# Nanobody mutations against a Micrococcales GATA-type domain-containing protein

The target was a GATA-type domain-containing protein from Micrococcales.

Target sequence: MGTNDTGSGGADGTSGADGTGAGPPTRCRACGWDLGEPPWTAQGPTRTICDCCGAESGVDDVPVERARDYRRRWIERGAEWFDPEVRPADWDLYDQLTRLGPA

Starting nanobody, numbered sequentially like the target: QVQLVESGGGLVQAGGSLRLSCAASGSIDSFSIMGWYRQAPGKQRELVAAIIGETIKKYADSVKGRFTISRDNAKNTVYLQMNSLKPGDTAVYYCNLQELGVFTVTEYWGQGTQVTVSS

Backbone model:
């Protein structure tokens, strides 16, 4: 069982493992979509490209200011899915963004 | 630190209109989520409308077509135009601001403003 990530170092920006308590967070740092795997590990970024917003871990999500700037631009462009074929039918931007904080 | 101050509530007859305003003090990110919730006596607080950034809007089904949310970023102010009011819209209306970090949401609430719709 992993620990809550209480480290708040520069590049990873987490404030505890999202309140579920297990392992590193699996959510995209830009848009909050659940990638199903951590975009960052102890060995560094995975270079995963988020299907929702298109952000690449290690490129678009570090430092934390860049991740937030990516999110802002993505929202300004209408929050379109990078791969719309995987978008859930009931997907809602408000619900996704409000899940960024701890429960 | 952000404080939210609502105004514009009051008593109105069914079919009437009101415009709520919520001014945020302090520095806020222009893409933050601002919105309105309402709570009637004995009921849970429910989302009425939210605006994400400047243009993306979400409404509760019960108010679609009657309420319009808008935002003036120069004034750090969100508005709720409430038309065709019904007695069922009677509630305390709360302004809400959510500032988004990478994995954090900092949430702020106003004190609430009463809206009463009489038949």
């Amino acid at each position: 069982m992993g620990t809550n990530d209480t480290g708040s170092g520069g590049a990873d920006g987490t404030s505890g493992a999202d309140g579920t308590g297990a392992g590193p967070p699996t959510r995209c740092r830009a848009c909050g979509w659940d990638l199903g795997e951590p975009p960052w590990t102890a060995q560094g970024p995975t270079r995963t490209i988020c299907d929702c917003c298109g952000a690449e871990s290690g490129v678009d999500d570090v430092p934390v200011e860049r991740a937030r700037d990516y999110r802002r631009r993505w929202i300004e462009r209408g929050a379109e899915w990078f791969d719309p074929e995987v978008r859930p039918a009931d997907w809602d931007l408000y619900d996704q963004l409000t899940r960024l904080g701890p429960a | 630190q952000v404080q939210l101050v609502e105004s514009g509530g009051g008593l109105v007859q069914a079919g009437g209109s009101l415009r709520l305003s919520c001014a945020a003090s302090g520095s806020i990110d222009s893409f933050s989520i601002m919105g309105w919730y309402r709570q009637a006596p004995g009921k849970q607080r429910e989302l009425v409308a939210a605006i994400i950034g400047e243009t993306i809007k979400k409404y509760a089904d019960s108010v679609k077509g009657r309420f319009t949310i808008s935002r003036d970023n120069a004034k750090n102010t969100v508005y709720l135009q409430m038309n065709s009011l019904k007695p069922g819209d009677t509630a305390v209306y709360y302004c809400n601001l959510q500032e988004l970090g990478v994995f954090t949401v900092t949430e702020y609430w106003g004190q609430g403003t009463q809206v009463t719709v009489s038949s």

All structures and binding outcomes here were computed predictions, not measurements.

## Val105Pro

The first candidate changed Val105 in CDR3, which rested against target loop residues Leu100 and Gly101. Compared with the starting design, its predicted binding was far worse. Proline kept only the contact with target Leu100. Its ring restricts the backbone and removes the amide hydrogen, which probably suited this stretch poorly.

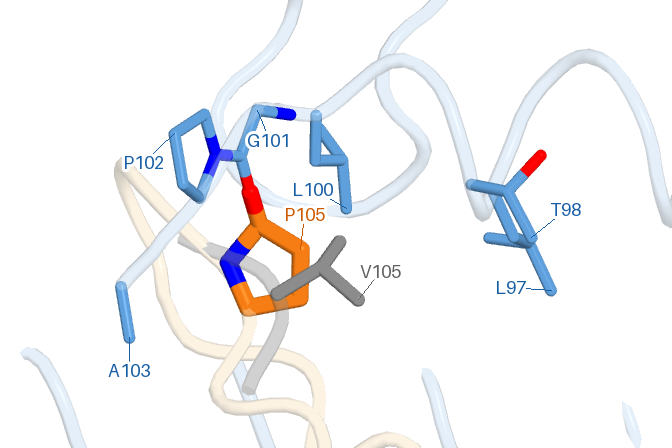
Val105Pro near target Leu100 and Gly101, with the old side chain gray, the new one orange and target residues blue. These views use one predicted model apiece and draw its polar contacts as dashes; only those that persist from model to model count as bonds in the text.

## Ile52Met

In CDR2, Ile52 lay against the target's helical Ile75, Leu93 and Tyr94. The methionine mutant looked like a wash in the prediction and was not kept. It exchanged target Ile75 for Leu97, while binder Ile56 reached target Ala79. One hydrophobic contact apparently substituted for another.

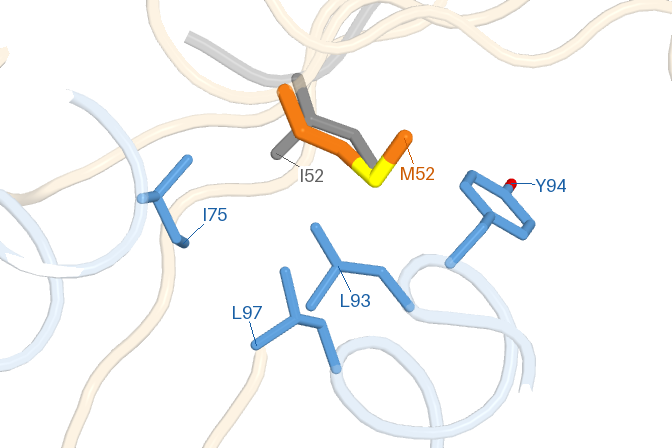
Ile52Met among target Ile75, Leu93, Tyr94 and Leu97.

## Val105Thr

Threonine offered a similarly shaped but polar replacement for Val105, which touched target Leu100 and Gly101. The mutation impaired modelled binding. Thr105 hydrogen-bonded to the backbone of target Gly101 and Ala103 but lost valine's packing. The new bonds, which compete with water, seemingly did not repay that loss.

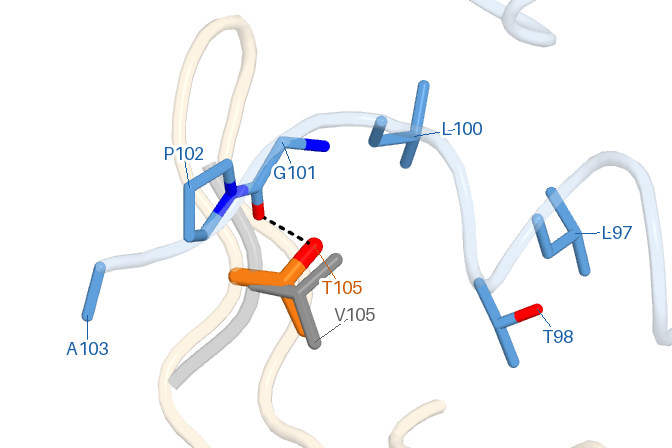
Val105Thr beside target Leu100, Gly101 and Ala103.

## Val102Asp

Val102 in CDR3 contacted target Arg29 and Val64, and its backbone hydrogen-bonded to target Arg71. Against the working design, the aspartate candidate was predicted to be weaker. It retained Val64 and formed a salt bridge with target Arg68, but lost Arg29, and both it and binder Leu100 lost their bonds to Arg71. Despite the surrounding arginines, this site appeared to prefer nonpolar bulk.

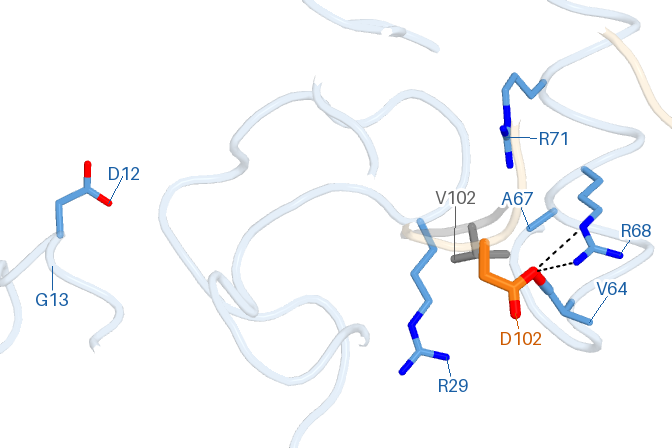
Val102Asp amid target Arg29, Val64, Arg68 and Arg71.

## Val105Ser

Serine put a small polar side chain where Val105 met target Leu100 and Gly101. The predicted effect was weaker binding. Ser105 only grazed that loop, and binder Gln98 lost its hydrogen bond to target Tyr94. As with threonine, reduced hydrophobic packing was a plausible cause.

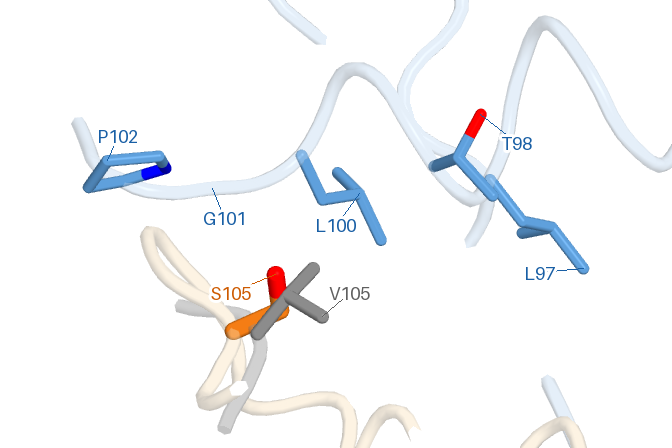
Val105Ser next to target Leu100, Gly101 and Pro102.

## Gln98Lys

Gln98 in CDR3 hydrogen-bonded to target Tyr94 and leaned on target Thr98. The lysine variant's computed binding was judged equivalent, and glutamine stayed. Lysine, also long and able to donate a hydrogen bond, reproduced both contacts. Additional contacts, from binder Asp29 to target Arg68 and binder Phe31 to target Arg71, brought no evident benefit.

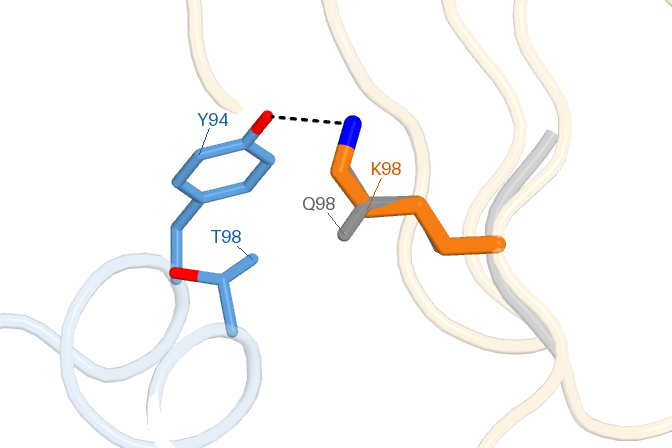
Gln98Lys with target Tyr94 and Thr98.

## Gly101Leu

The binder's Gly101, in CDR3, engaged target Arg71 through a backbone hydrogen bond. In the model, the leucine mutant looked like a step backward. The bond survived and the side chain added no packing, so the contacts did not explain the decline. The loop may have needed glycine's conformational freedom.

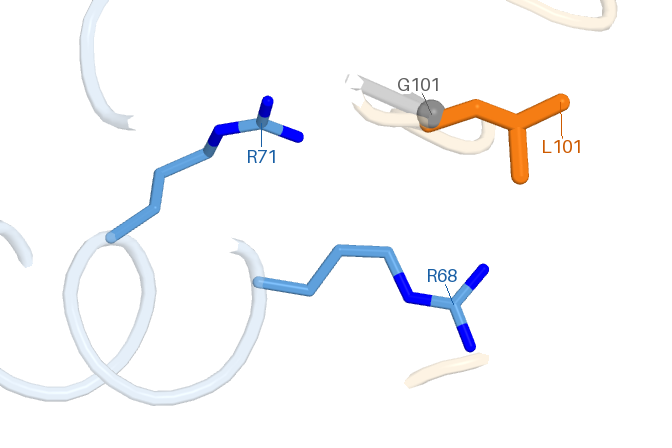
Gly101Leu near target Arg68 and Arg71.

## Leu100Phe

The binder's Leu100, in CDR3, nestled against target Arg71, Leu97 and Leu100, with a backbone hydrogen bond to Arg71. Introducing phenylalanine severely impaired predicted binding. Only the Leu97 contact remained at this position, although binder Phe31 picked up target Arg71 and Leu97. The large, flat ring probably could not fit the space that leucine filled.

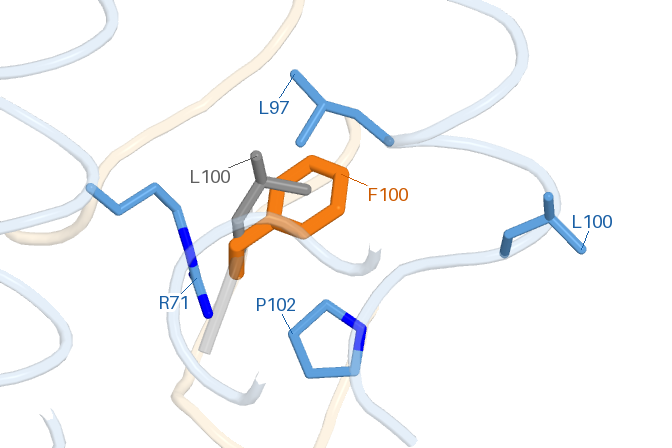
Leu100Phe among target Arg71, Leu97 and Leu100.

## Thr104Pro

Thr104 in CDR3 only brushed target Leu100 and Gly101. Relative to the working design, the proline candidate was far weaker in the prediction. Pro104 met target Pro102, but binder Ile56, Gln98 and Leu100 lost contacts with target Gly78, Tyr94 and Leu100, respectively. Such scattered losses suggested that a constrained backbone had shifted the binding pose.

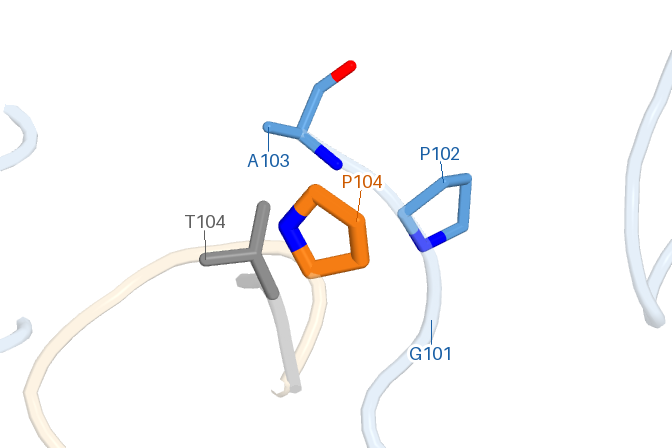
Thr104Pro near target Gly101, Pro102 and Ala103, with the old binder overlaid on the new pose.

## Lys58Tyr

Lys58 in CDR2 lay along target Asp92 and Tyr94 and formed salt bridges with target Asp92 and Asp95. With tyrosine there, binding was expected to be much weaker. The ring kept the packing, and the residue hydrogen-bonded to the backbone of target Leu93 and Tyr94, but the salt bridges vanished. This acidic patch probably needed a positive partner.

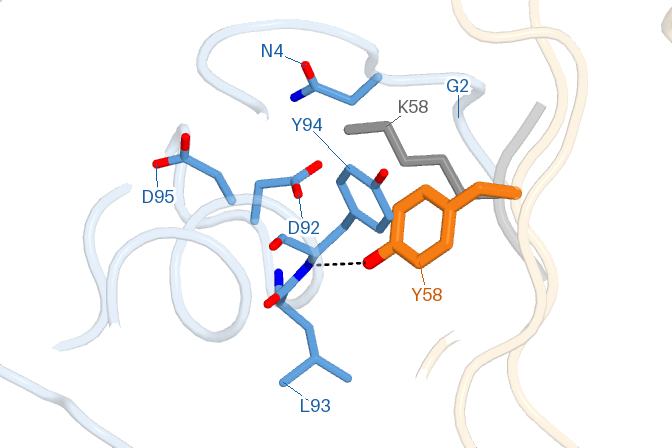
Lys58Tyr facing target Asp92, Leu93, Tyr94 and Asp95.

## Glu54Gly

Glu54 in CDR2 had no persistent contact with the target. The glycine variant's modelled binding was judged about equal, and it was not adopted. Glycine made no lasting contact either, consistent with a position outside the interface.

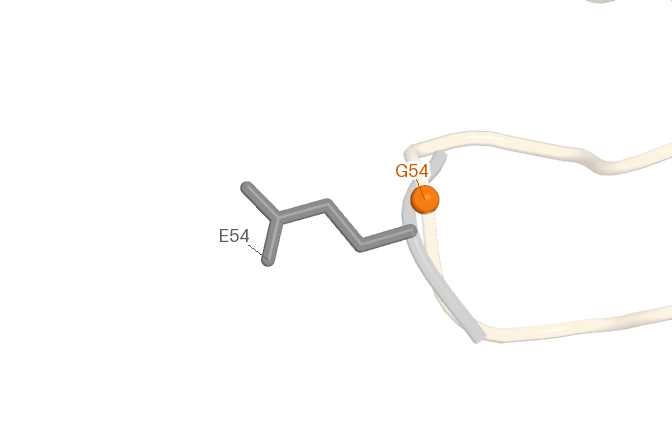
Glu54Gly, with no target residue close enough to be drawn.

## Ile33Val

Ile33 in CDR1 sat against target Tyr94 and Leu97. The valine mutant looked like a setback for predicted binding. One carbon shorter, it kept Tyr94 but no longer reached Leu97, and a new contact between binder Phe31 and target Arg71 did not compensate. Isoleucine's extra reach apparently mattered.

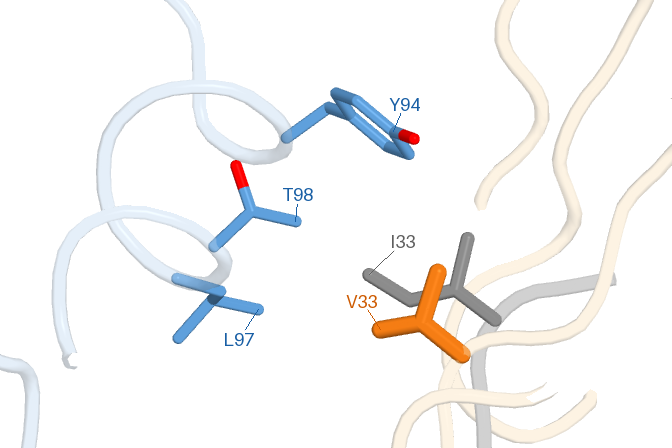
Ile33Val against target Tyr94 and Leu97.

## Phe103Tyr

Phe103 in CDR3 rested on target loop residues Arg27 and Arg29. Introducing tyrosine improved predicted binding, and this candidate became the working design. Tyr103 kept both contacts, added target Pro25 and hydrogen-bonded to the backbone of Arg27. The hydroxyl likely helped by adding a polar anchor without sacrificing the ring's packing.

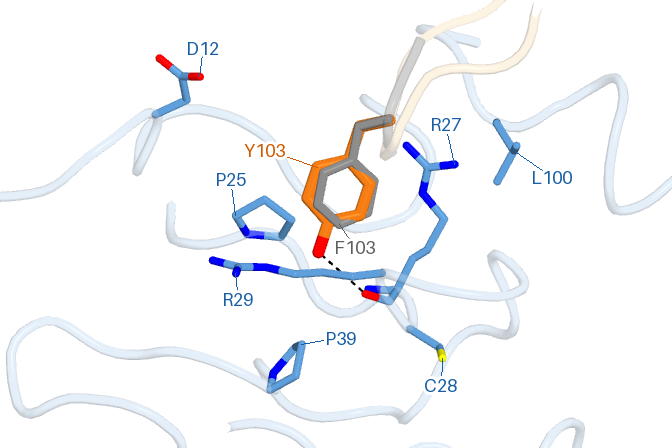
Phe103Tyr beside target Pro25, Arg27 and Arg29.

## Thr104Pro alongside Tyr103

Proline again replaced Thr104, which still only skimmed target Leu100 and Gly101. Against the new working design, computed binding was far weaker. Pro104 touched target Pro102, while binder Leu100 and Val102 lost their packing on target Leu100 and Arg29. Binder Gly101 switched its hydrogen bond from target Arg71 to Arg68. Despite gains at binder Phe31 and Ile52, proline again seemed to have displaced CDR3.

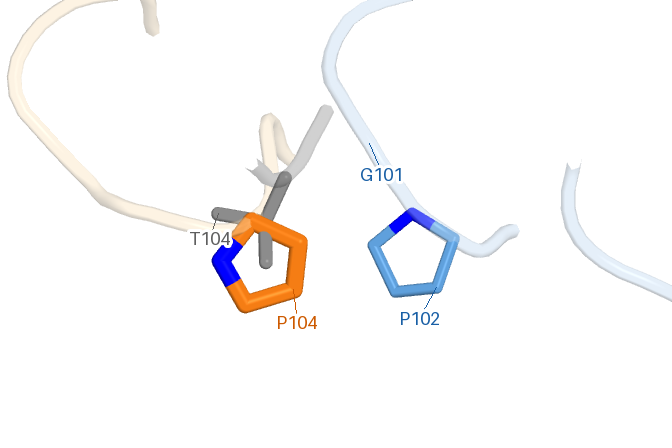
Thr104Pro near target Gly101 and Pro102, with the old binder overlaid on the new pose.

## Val102Ile

Isoleucine enlarged Val102, which touched target Arg29 and Val64 and bonded through its backbone to target Arg71. Binding was predicted to be neither stronger nor weaker, so valine stayed. All of these contacts persisted, though binder Lys58 lost its packing on target Asp92. The extra carbon seemed tolerated but unneeded.

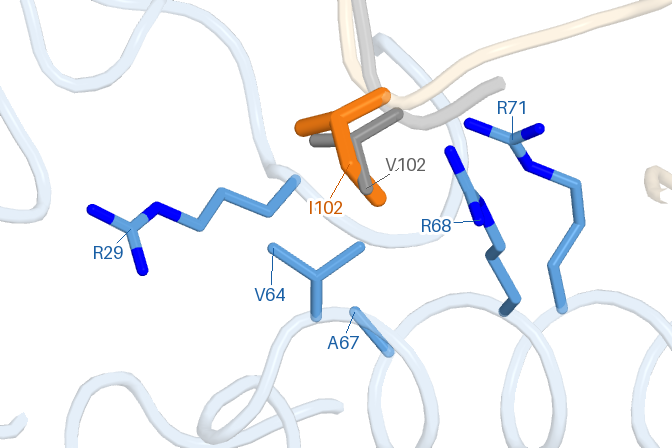
Val102Ile with target Arg29, Val64 and Arg71.

## Phe31Ala

Phe31 in CDR1 had begun against target Arg72 but touched target Ile75 in the working design. The alanine variant's predicted binding was judged better, and the mutation was carried forward with Tyr103. Ala31 sat against target Arg72, which also gained a salt bridge with binder Asp29. Binder Ile52 and Leu100 gained packing on target Leu97 and Arg71, while binder Gln98 lost its bond to target Tyr94 and Val105 lost a contact with target Thr98. Removing the ring may have let the binder settle better against the target's helices.

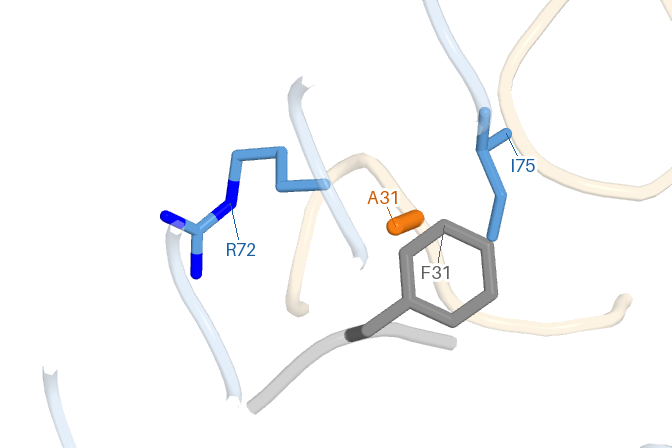
Phe31Ala near target Arg72 and Ile75, with the old binder overlaid on the new pose.

## Val102Ala

Alanine trimmed Val102, which still contacted target Arg29 and Val64. The mutant looked like a large step backward in the prediction. Ala102 held only Val64, and neighbouring Tyr103 lost target Pro25 and Arg27 as packing partners. New contacts from binder Ser30, Ala31 and Gln98 did not make up for this. Valine's bulk probably both covered Arg29 and helped position the tyrosine.

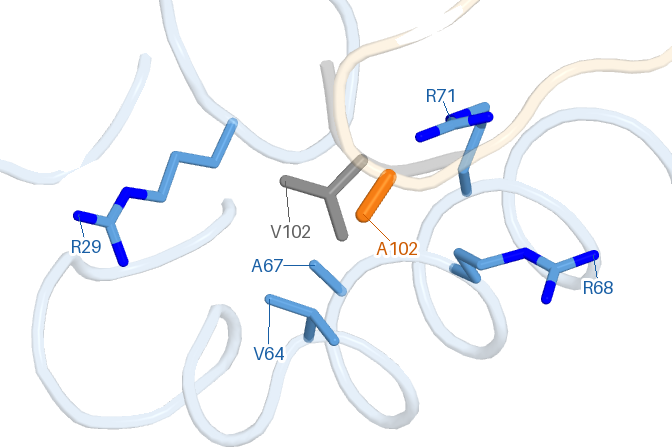
Val102Ala between target Arg29 and Val64.

## Val105Ile

This candidate lengthened Val105, still against target Leu100 and Gly101, to isoleucine. The mutation had no clear effect on modelled binding and was not retained. Ile105 kept both contacts and added target Thr98, while binder Thr104 gained a backbone hydrogen bond with target Leu100. A branched hydrocarbon appeared sufficient here, with no reward for extra size.

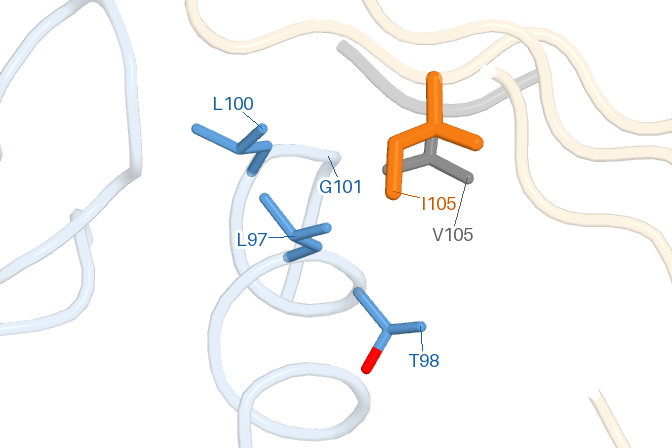
Val105Ile beside target Thr98, Leu100 and Gly101.

## Ile52Val

Ile52 now contacted target Ile75, Leu93, Tyr94 and Leu97. Against the working design, the valine candidate was predicted to be equivalent, and isoleucine stayed. Val52 lost Tyr94 but kept the others, and binder Val105 lost target Gly101. Together with the methionine result, this suggested a hydrophobic site tolerant of different shapes.

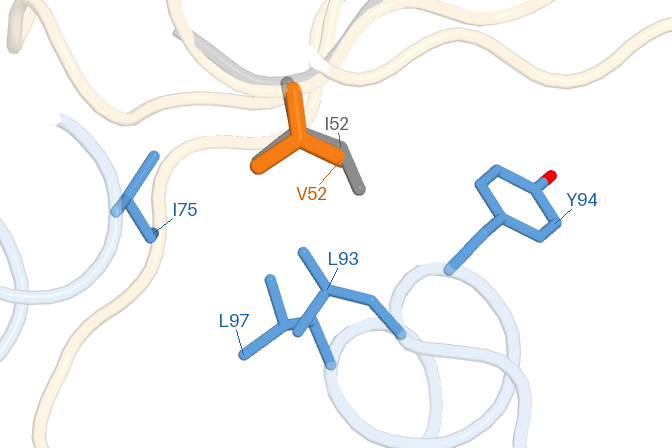
Ile52Val among target Ile75, Leu93, Tyr94 and Leu97.

## The final design

The best design carried Phe31Ala and Phe103Tyr. Its predicted binding was far better than that of the starting nanobody, and its interface was modelled with confidence.

Final sequence: QVQLVESGGGLVQAGGSLRLSCAASGSIDSASIMGWYRQAPGKQRELVAAIIGETIKKYADSVKGRFTISRDNAKNTVYLQMNSLKPGDTAVYYCNLQELGVYTVTEYWGQGTQVTVSS

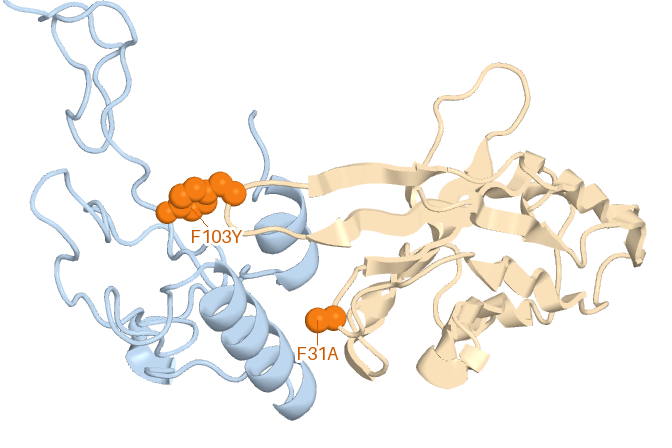
The final complex, with the target pale blue, the binder pale orange and the side chains that differ from the start as orange spheres.

## What this target wants from a binder

The predictions favored hydrophobic coverage of target Ile75, Leu93, Tyr94 and Leu97. Binder position 33 did better with isoleucine than valine, whereas 52 accepted isoleucine, methionine or valine. Binder Leu47, Ala50 and Ile56 completed this coverage, and Tyr37 hydrogen-bonded to target Tyr94, though none of these was varied. At the edges, the models favored lysine at binder position 58, facing target Asp92 and Asp95, and small alanine at 31, beside target Arg72.

In CDR3, they favored leucine at 100 and glycine at 101, both bonded through the backbone to target Arg71. Valine or isoleucine suited 102, against target Arg29 and Val64, and 105, against target Leu100 and Gly101. Tyrosine at 103 combined packing with a hydrogen bond to the target's Arg27 loop. Binder positions 54 and 98 tolerated the substitutions tried.

The predictions disfavored proline at binder positions 104 and 105, added bulk at 100 and 101, alanine or aspartate at 102, small polar residues at 105, and loss of the charge at 58. New polar contacts paid off in the models only when existing packing and charge pairing were largely preserved.